Biochemist: The target is an AB hydrolase-1 domain-containing protein from Adineta steineri: MPHAKLSAENHNLDLYYELHGSGKTKIIFIMGLMTDGGAWFSQTSFFRDQPEYQCVSYDNRGCGRSSAPLTFKYTTTQMAKDALALIDHLKWTECDVVGVSMGGMIALEFALLAPERILSLTLLATHAGGIACVRENKCQ

The starting binder is a nanobody, numbered sequentially along its chain: EVQLVESGGGLVQAGGSLRLFCAASGFTFSDYYDAWLRQAPGKRREWVALIASDGRTNYADSVKDRFTISRDNAKNTVSLQMNSLKPEDTAIYFCARIASADNILWGQGTQVTVSS

A model of the two together, with the target as the first chain:
């Protein structure tokens, strides 16, 4: 199961991610608070079957199978730096970004942090999106 | 409660300039993002420009170096200066104030038409 060992700038986060597909169009899915990246299953399954796409989902710091760096306050700015470090690890130059709930705020911070890496930005509300998910109880 | 009203749209010749304004009224918190989006006929609504409360900005590649988003906190307005306009910029332009992914306020939209 793939983990990215991020640098000291990301507090040596051991970030769990799932990569789907092998296409040239790259998509990163950013989950909100209290839920791991497995909540993107429907979306990652759909795009996995499309030859033009490669997508990634991941567990935010302190969630699921990712490590929980020491008792820092987990800011959306820091979580955006984690997303940037993940696409660097994957050697992605640009990507489409999709975020739900707090993941949408992380996506906005990502677009402000690294504007040259963002092809498009989609924010999903939990009420409008209605995403059914299986949760890891370790997210906090 | 915040209400957003756009103004400044209209018809302009290619190569011309136009300034859009978005006036916010009502109570607001200082921690939010303002954005301009646009929707051309038959296309999905797309991001144009974003500004954070601390002034950081992001622009779509298609408008970078031609468009400038700015905020005037004293007047509670957001503006979009659009230079070197192209027919491809023709769209309904919307302002949005984003307090969270679940709390987005939208303006009614203002039409911008760029003739060749």
């Amino acid at each position: 199961m793939p983990h990215a060992k991020l640098s000291a700038e990301n507090h040596n986060l051991d970030l769990y991610y799932e990569l789907h597909g092998s296409g040239k169009t790259k998509i990163i899915f950013i989950m909100g608070l209290m839920t791991d990246g497995g909540a993107w299953f429907s979306q990652t399954s759909f795009f996995r079957d499309q030859p033009e796409y490669q997508c990634v989902s991941y567990d935010n710091r302190g969630c699921g199978r990712s490590s929980a760096p020491l008792t820092f306050k987990y800011t959306t700015t820091q979580m955006a730096k984690d997303a940037l470090a993940l696409i660097d690890h994957l050697k992605w130059t640009e990507c489409d970004v999709v975020g739900v709930s707090m993941g949408g705020m992380i996506a906005l911070e990502f677009a402000l942090l690294a504007p040259e890496r963002i092809l498009s930005l989609t924010l999903l509300a939990t009420h409008a999106g209605g995403i059914a998910c299986v949760r890891e109880n370790k997210c906090q | 409660e915040v209400q957003l009203v756009e103004s400044g749209g209209g018809l302009v010749q290619a190569g011309g300039s136009l300034r859009l304004f978005c006036a916010a009224s009502g109570f607001t918190f200082s921690d939010y993002y303002d954005a301009w989006l646009r929707q051309a006929p038959g296309k999905r609504r797309e991001w144009v420009a974003l500004i954070a409360s601390d002034g950081r900005t992001n622009y779509a590649d298609s408008v970078k170096d031609r468009f400038t988003i700015s905020r005037d906190n004293a007047k509670n307005t957001v503006s979009l200066q659009m230079n070197s306009l192209k027919p491809e910029d023709t769209a309904i332009y919307f302002c949005a104030r984003i307090a969270s992914a679940d709390n987005i306020l939208w303006g009614q939209g203002t039409q911008v038409t760029v003739s060749s």

Structural biologist: All structures and binding outcomes here are computed, not measured.

Biochemist: Suppose the first trial changes binder tyrosine 33 and alanine 99 to methionine. Tyr33 lies against target Met105, Leu108 and Leu112 and hydrogen-bonds to Glu109; Ala99 grazes Met105. What happens to binding?

Structural biologist: It is predicted to improve, making this the reference, our best design so far. Met33 touches the same four helix residues without the hydrogen bond, Met99 brushes target Met102 and Met105, and binder Ala101 gains a backbone hydrogen bond with target Ser101. Methionine may suit this greasy surface, but neither edit is tested alone.

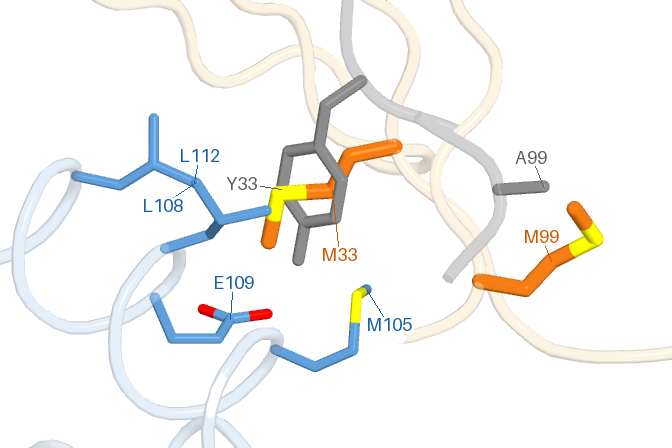
Tyrosine 33 and alanine 99 to methionine, with old side chains gray, new ones orange, and target Met105, Leu108, Glu109 and Leu112 blue. Dashes in these pictures mark polar contacts in a single prediction; the text follows the consensus of the predictions, so the two can differ.

Biochemist: In CDR2, binder Arg56 forms a salt bridge with target Glu109 and rests on Leu112. True or false: arginine 56 to lysine weakens binding.

Structural biologist: True, predicted binding falls sharply, and no reliable pose emerges. Lysine keeps the charge, so arginine's reach or forked hydrogen-bonding tip may matter.

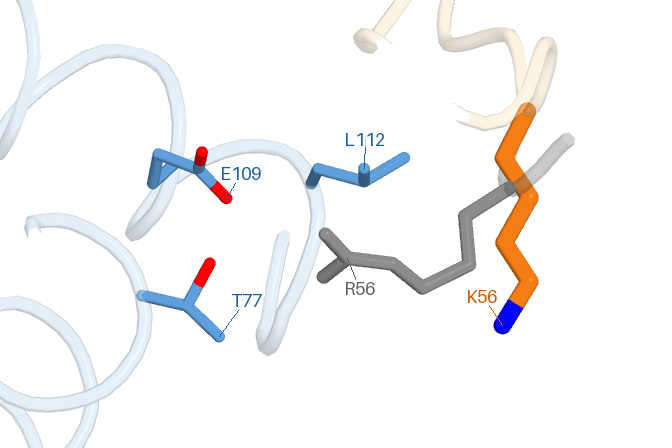
Arginine 56 to lysine, near target Glu109 and Leu112.

Biochemist: Binder Met33 covers the target helix, while Met99 only skims it. What are methionine 33 to phenylalanine and methionine 99 to alanine likely to do together?

Structural biologist: Little, by prediction, so both methionines stay. Each position keeps its partners, and binder Ile98 adds target Leu123. This variant differs from the start only at 33, suggesting that replacing the tyrosine is enough for the earlier gain.

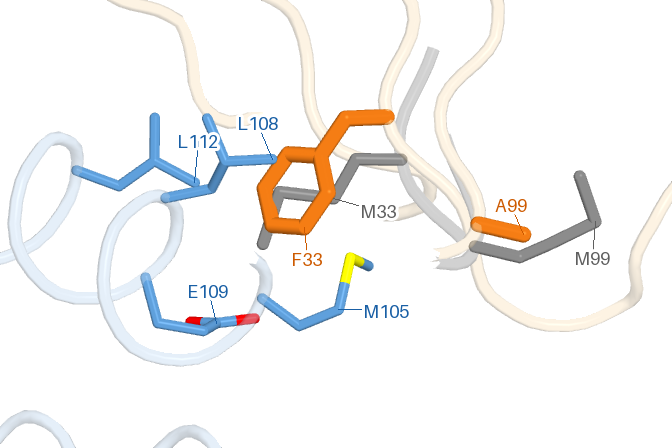
Methionine 33 to phenylalanine and methionine 99 to alanine, with target Met105, Leu108 and Leu112.

Biochemist: Does arginine 56 to methionine, at the binder's salt bridge to target Glu109, give better affinity than the reference?

Structural biologist: No, far poorer predicted affinity, with no dependable pose. Methionine could cover a leucine but cannot pair with glutamate, which is probably the cost.

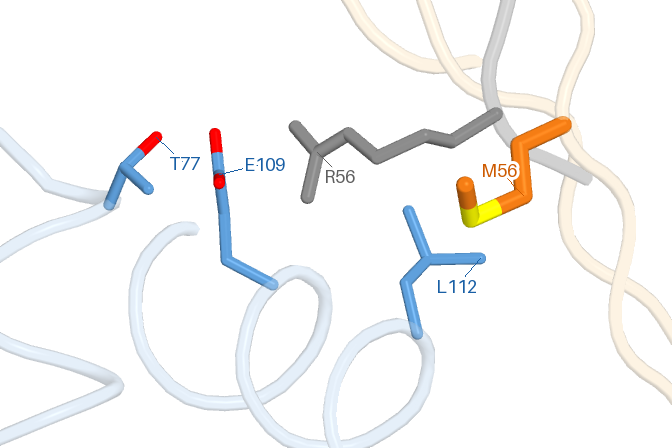
Arginine 56 to methionine, near target Glu109 and Leu112.

Biochemist: In CDR3, binder Asp102 hydrogen-bonds to target loop residues Ser101 and Thr126, including the latter's backbone, and touches Ala125. Suppose we change aspartate 102 to glutamate?

Structural biologist: Binding is expected to weaken. Glu102 keeps Ser101 and Ala125 but loses Thr126. The extra carbon probably pushes the carboxylate out of position.

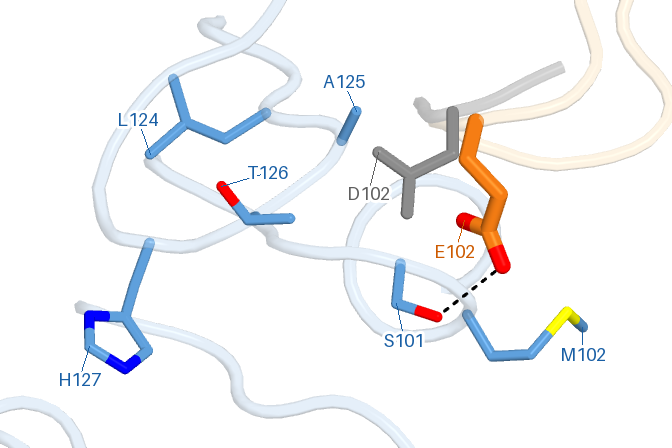
Aspartate 102 to glutamate, near target Ser101, Ala125 and Thr126.

Biochemist: Binder Met33 sits on the helix; Ala101 pairs with target Ser101's backbone and touches Leu123 and Leu124. True or false: methionine 33 to threonine with alanine 101 to proline weakens binding.

Structural biologist: True, the predicted loss is large, and the pose uncertain. Proline lacks a backbone amide hydrogen and threonine offers less nonpolar surface, so either could be responsible.

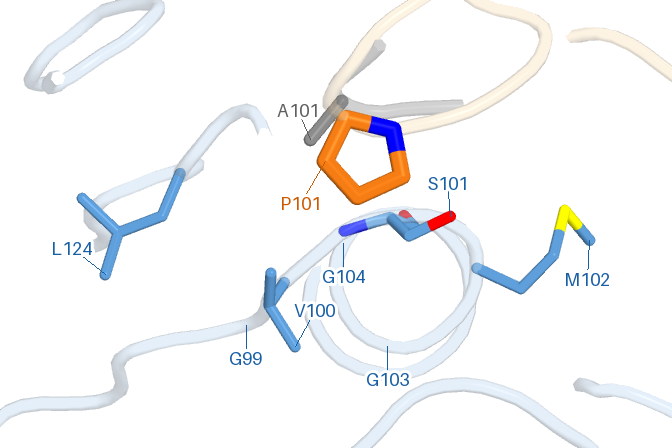
Alanine 101 to proline, overlaid on the earlier pose near target Ser101 and Leu124.

Biochemist: What's aspartate 102 to asparagine likely to do, given that binder residue's bonds to target Ser101 and Thr126?

Structural biologist: Greatly diminish predicted binding, leaving no trustworthy pose. The size is similar, which points to a need for the charge or for both accepting oxygens.

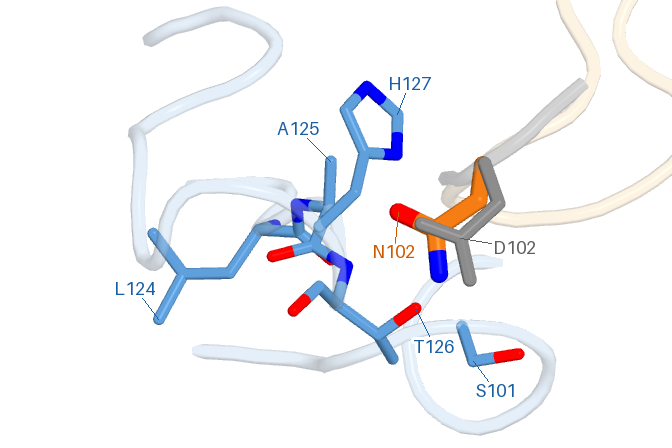
Aspartate 102 to asparagine, overlaid on the earlier pose near target Ser101 and Thr126.

Biochemist: Binder Leu50, in CDR2, meets target Leu108 and Leu112. Does leucine 50 to phenylalanine give better affinity than the reference?

Structural biologist: Yes, computed affinity improves, and Phe50 joins both methionines in the reference. It keeps those leucines and adds target Ala111 and Leu121, probably filling the hydrophobic patch better. Binder Trp47 gains target Cys133 and binder Trp106 gains Ile131, although Met33 loses Met105.

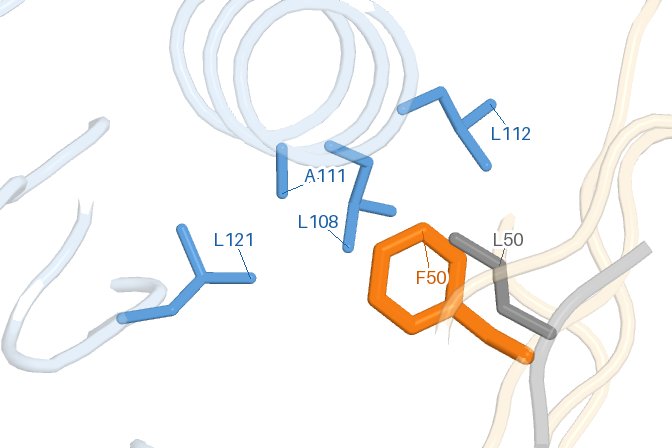
Leucine 50 to phenylalanine, with target Leu108, Ala111, Leu112 and Leu121.

Biochemist: Binder Asp102 now engages target His127 as well. Suppose the next trial changes aspartate 102 to histidine?

Structural biologist: Modelled binding becomes much weaker, and the binder cannot be placed reliably. A bulkier, mostly neutral ring probably cannot reproduce the carboxylate's hydrogen bonds.

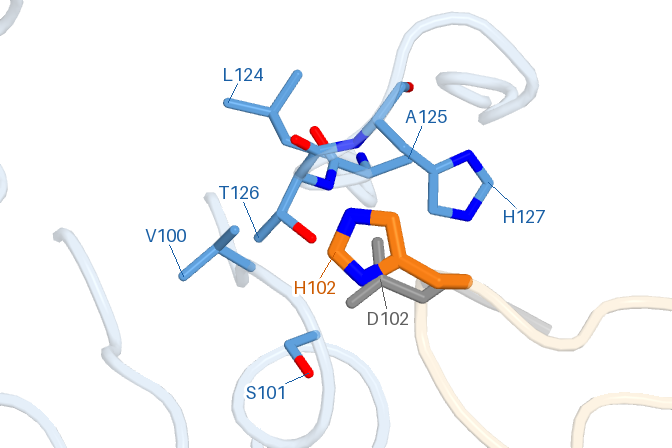
Aspartate 102 to histidine, overlaid on the earlier pose near target Ser101, Thr126 and His127.

Biochemist: Binder Ile98 touches target Leu108, and Asp102 holds those loops. True or false: isoleucine 98 to leucine with aspartate 102 to arginine weakens binding.

Structural biologist: True, severely in the prediction, with no settled pose. Losing aspartate could explain it, judging by earlier trials, so leucine's own effect remains unknown.

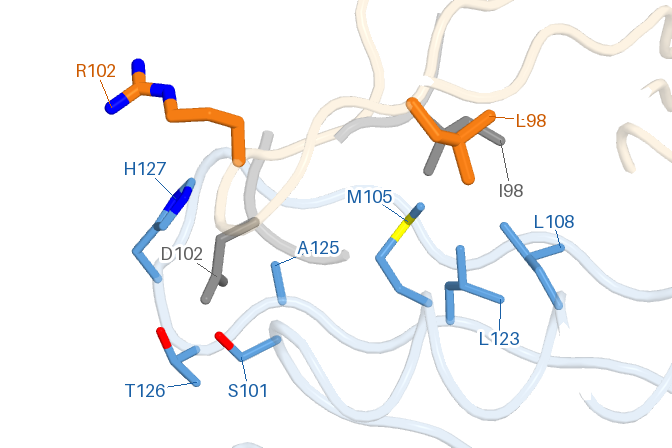
Isoleucine 98 to leucine and aspartate 102 to arginine, overlaid on the earlier pose with target Leu108, Ser101 and Thr126.

Biochemist: Binder Tyr32 grazes target Met105, and binder Asn58 hydrogen-bonds to target Ala111's backbone. What are tyrosine 32 to isoleucine and asparagine 58 to proline likely to do?

Structural biologist: Cut predicted binding drastically. No convincing pose remains. Proline cannot donate that hydrogen bond and may distort the binder's backbone, though isoleucine could contribute too.

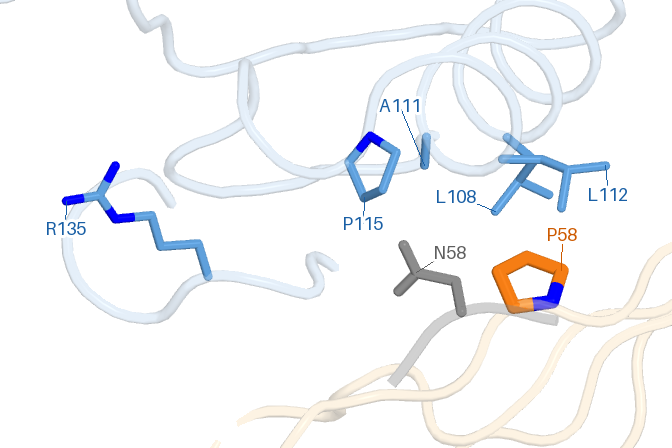
Asparagine 58 to proline, near target Ala111, Leu112 and Pro115.

Biochemist: Binder Arg56 still meets target Glu109 and Leu112. With Phe50 present, does arginine 56 to lysine improve on the reference?

Structural biologist: No, expected affinity is again far poorer, and the pose unresolved. Better packing nearby apparently cannot make up for arginine's geometry.

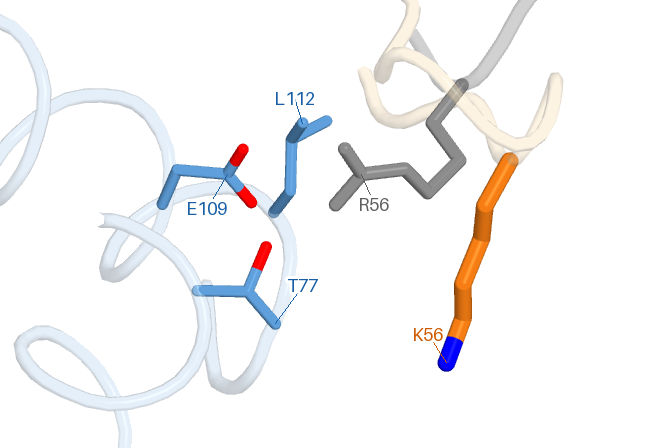
Arginine 56 to lysine, with target Thr77, Glu109 and Leu112.

Biochemist: Suppose we change only asparagine 58 to valine, where the binder bonds to target Ala111's backbone?

Structural biologist: Predicted binding drops steeply. Val58 touches target Leu112 and Pro115, but the hydrogen bond disappears. Binder Phe50 loses Ala111 and Leu112, while Met33 regains Met105. Asparagine's bond may keep the neighbouring packing aligned.

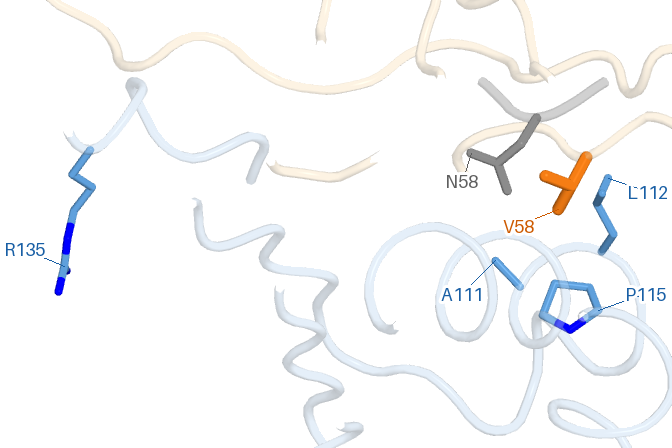
Asparagine 58 to valine, near target Ala111, Leu112 and Pro115.

Biochemist: Binder Phe50 spans target Leu108, Ala111, Leu112 and Leu121. True or false: phenylalanine 50 to methionine weakens binding.

Structural biologist: True, by a wide predicted margin. Met50 reaches only Leu108 and Leu112, as leucine does. The patch seems to favor a broad, rigid ring over hydrophobicity alone.

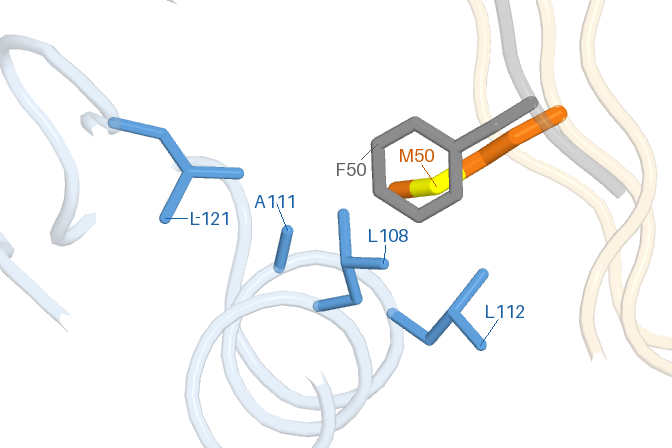
Phenylalanine 50 to methionine, with target Leu108, Ala111, Leu112 and Leu121.

Biochemist: Binder Ser100 touches target Met102, while binder Asp102 bonds to the loops. What are serine 100 to arginine and aspartate 102 to phenylalanine likely to do?

Structural biologist: Weaken computed binding greatly, without a credible pose. Phenylalanine's ring cannot replace aspartate's hydrogen bonds, which may be explanation enough; arginine's part cannot be separated.

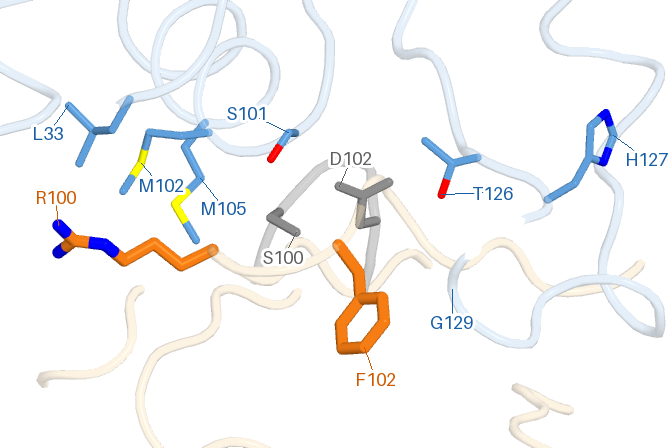
Serine 100 to arginine and aspartate 102 to phenylalanine, near target Ser101, Met102 and Thr126.

Biochemist: Binder Met33 currently touches target Leu108, Glu109 and Leu112. Does methionine 33 to phenylalanine give better affinity than the reference?

Structural biologist: Yes, better predicted affinity, and the edit is kept. Phe33 retains those partners and recovers target Met105. That may explain the contrast with its earlier trial, where the reference already touches Met105, although positions 50 and 99 both differ there.

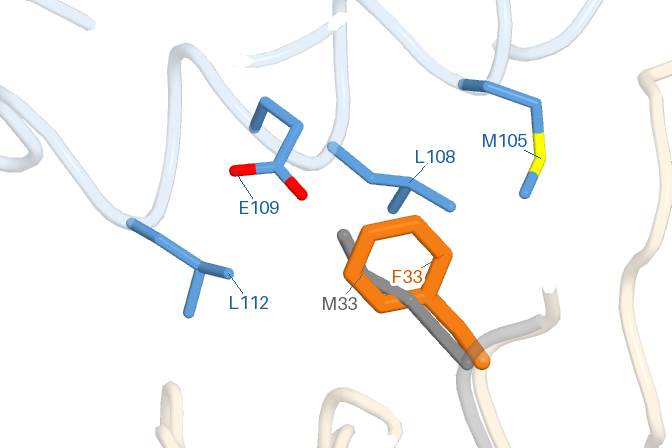
Methionine 33 to phenylalanine, with target Met105, Leu108, Glu109 and Leu112.

Biochemist: Which design is best overall?

Structural biologist: The one carrying Phe33, Phe50 and Met99. It is predicted to bind far better than the start, with moderate confidence in its interface: EVQLVESGGGLVQAGGSLRLFCAASGFTFSDYFDAWLRQAPGKRREWVAFIASDGRTNYADSVKDRFTISRDNAKNTVSLQMNSLKPEDTAIYFCARIMSADNILWGQGTQVTVSS

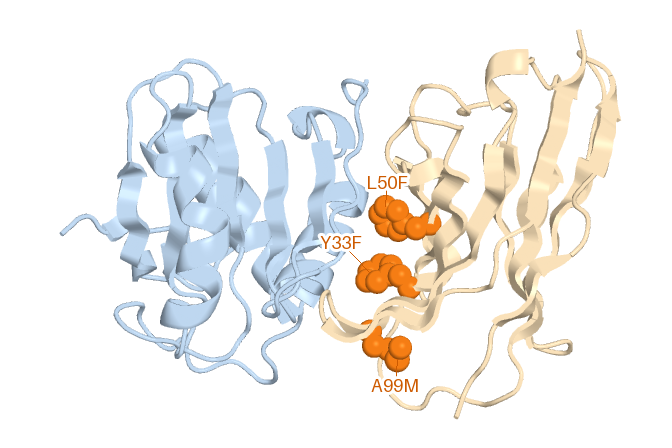
The final complex, with the target pale blue, the binder pale orange and the changed side chains as orange spheres.

Biochemist: What does this target want from a binder?

Structural biologist: The predictions favor phenylalanines at binder positions 33 and 50, against the target helix around Leu108 and Leu112. Binder Trp47 and Ile98 extend that hydrophobic contact, and Ala101 pairs backbones with target Ser101, though none is edited alone. Met99 has no demonstrated benefit of its own.

They also favor three precise polar side chains on the binder: Arg56 for target Glu109, Asn58 for the backbone of target Ala111, and Asp102 for target Ser101 and Thr126. They argue against giving up the ring at 50 or replacing those polar residues, even with relatives as close as lysine at 56, or glutamate or asparagine at 102.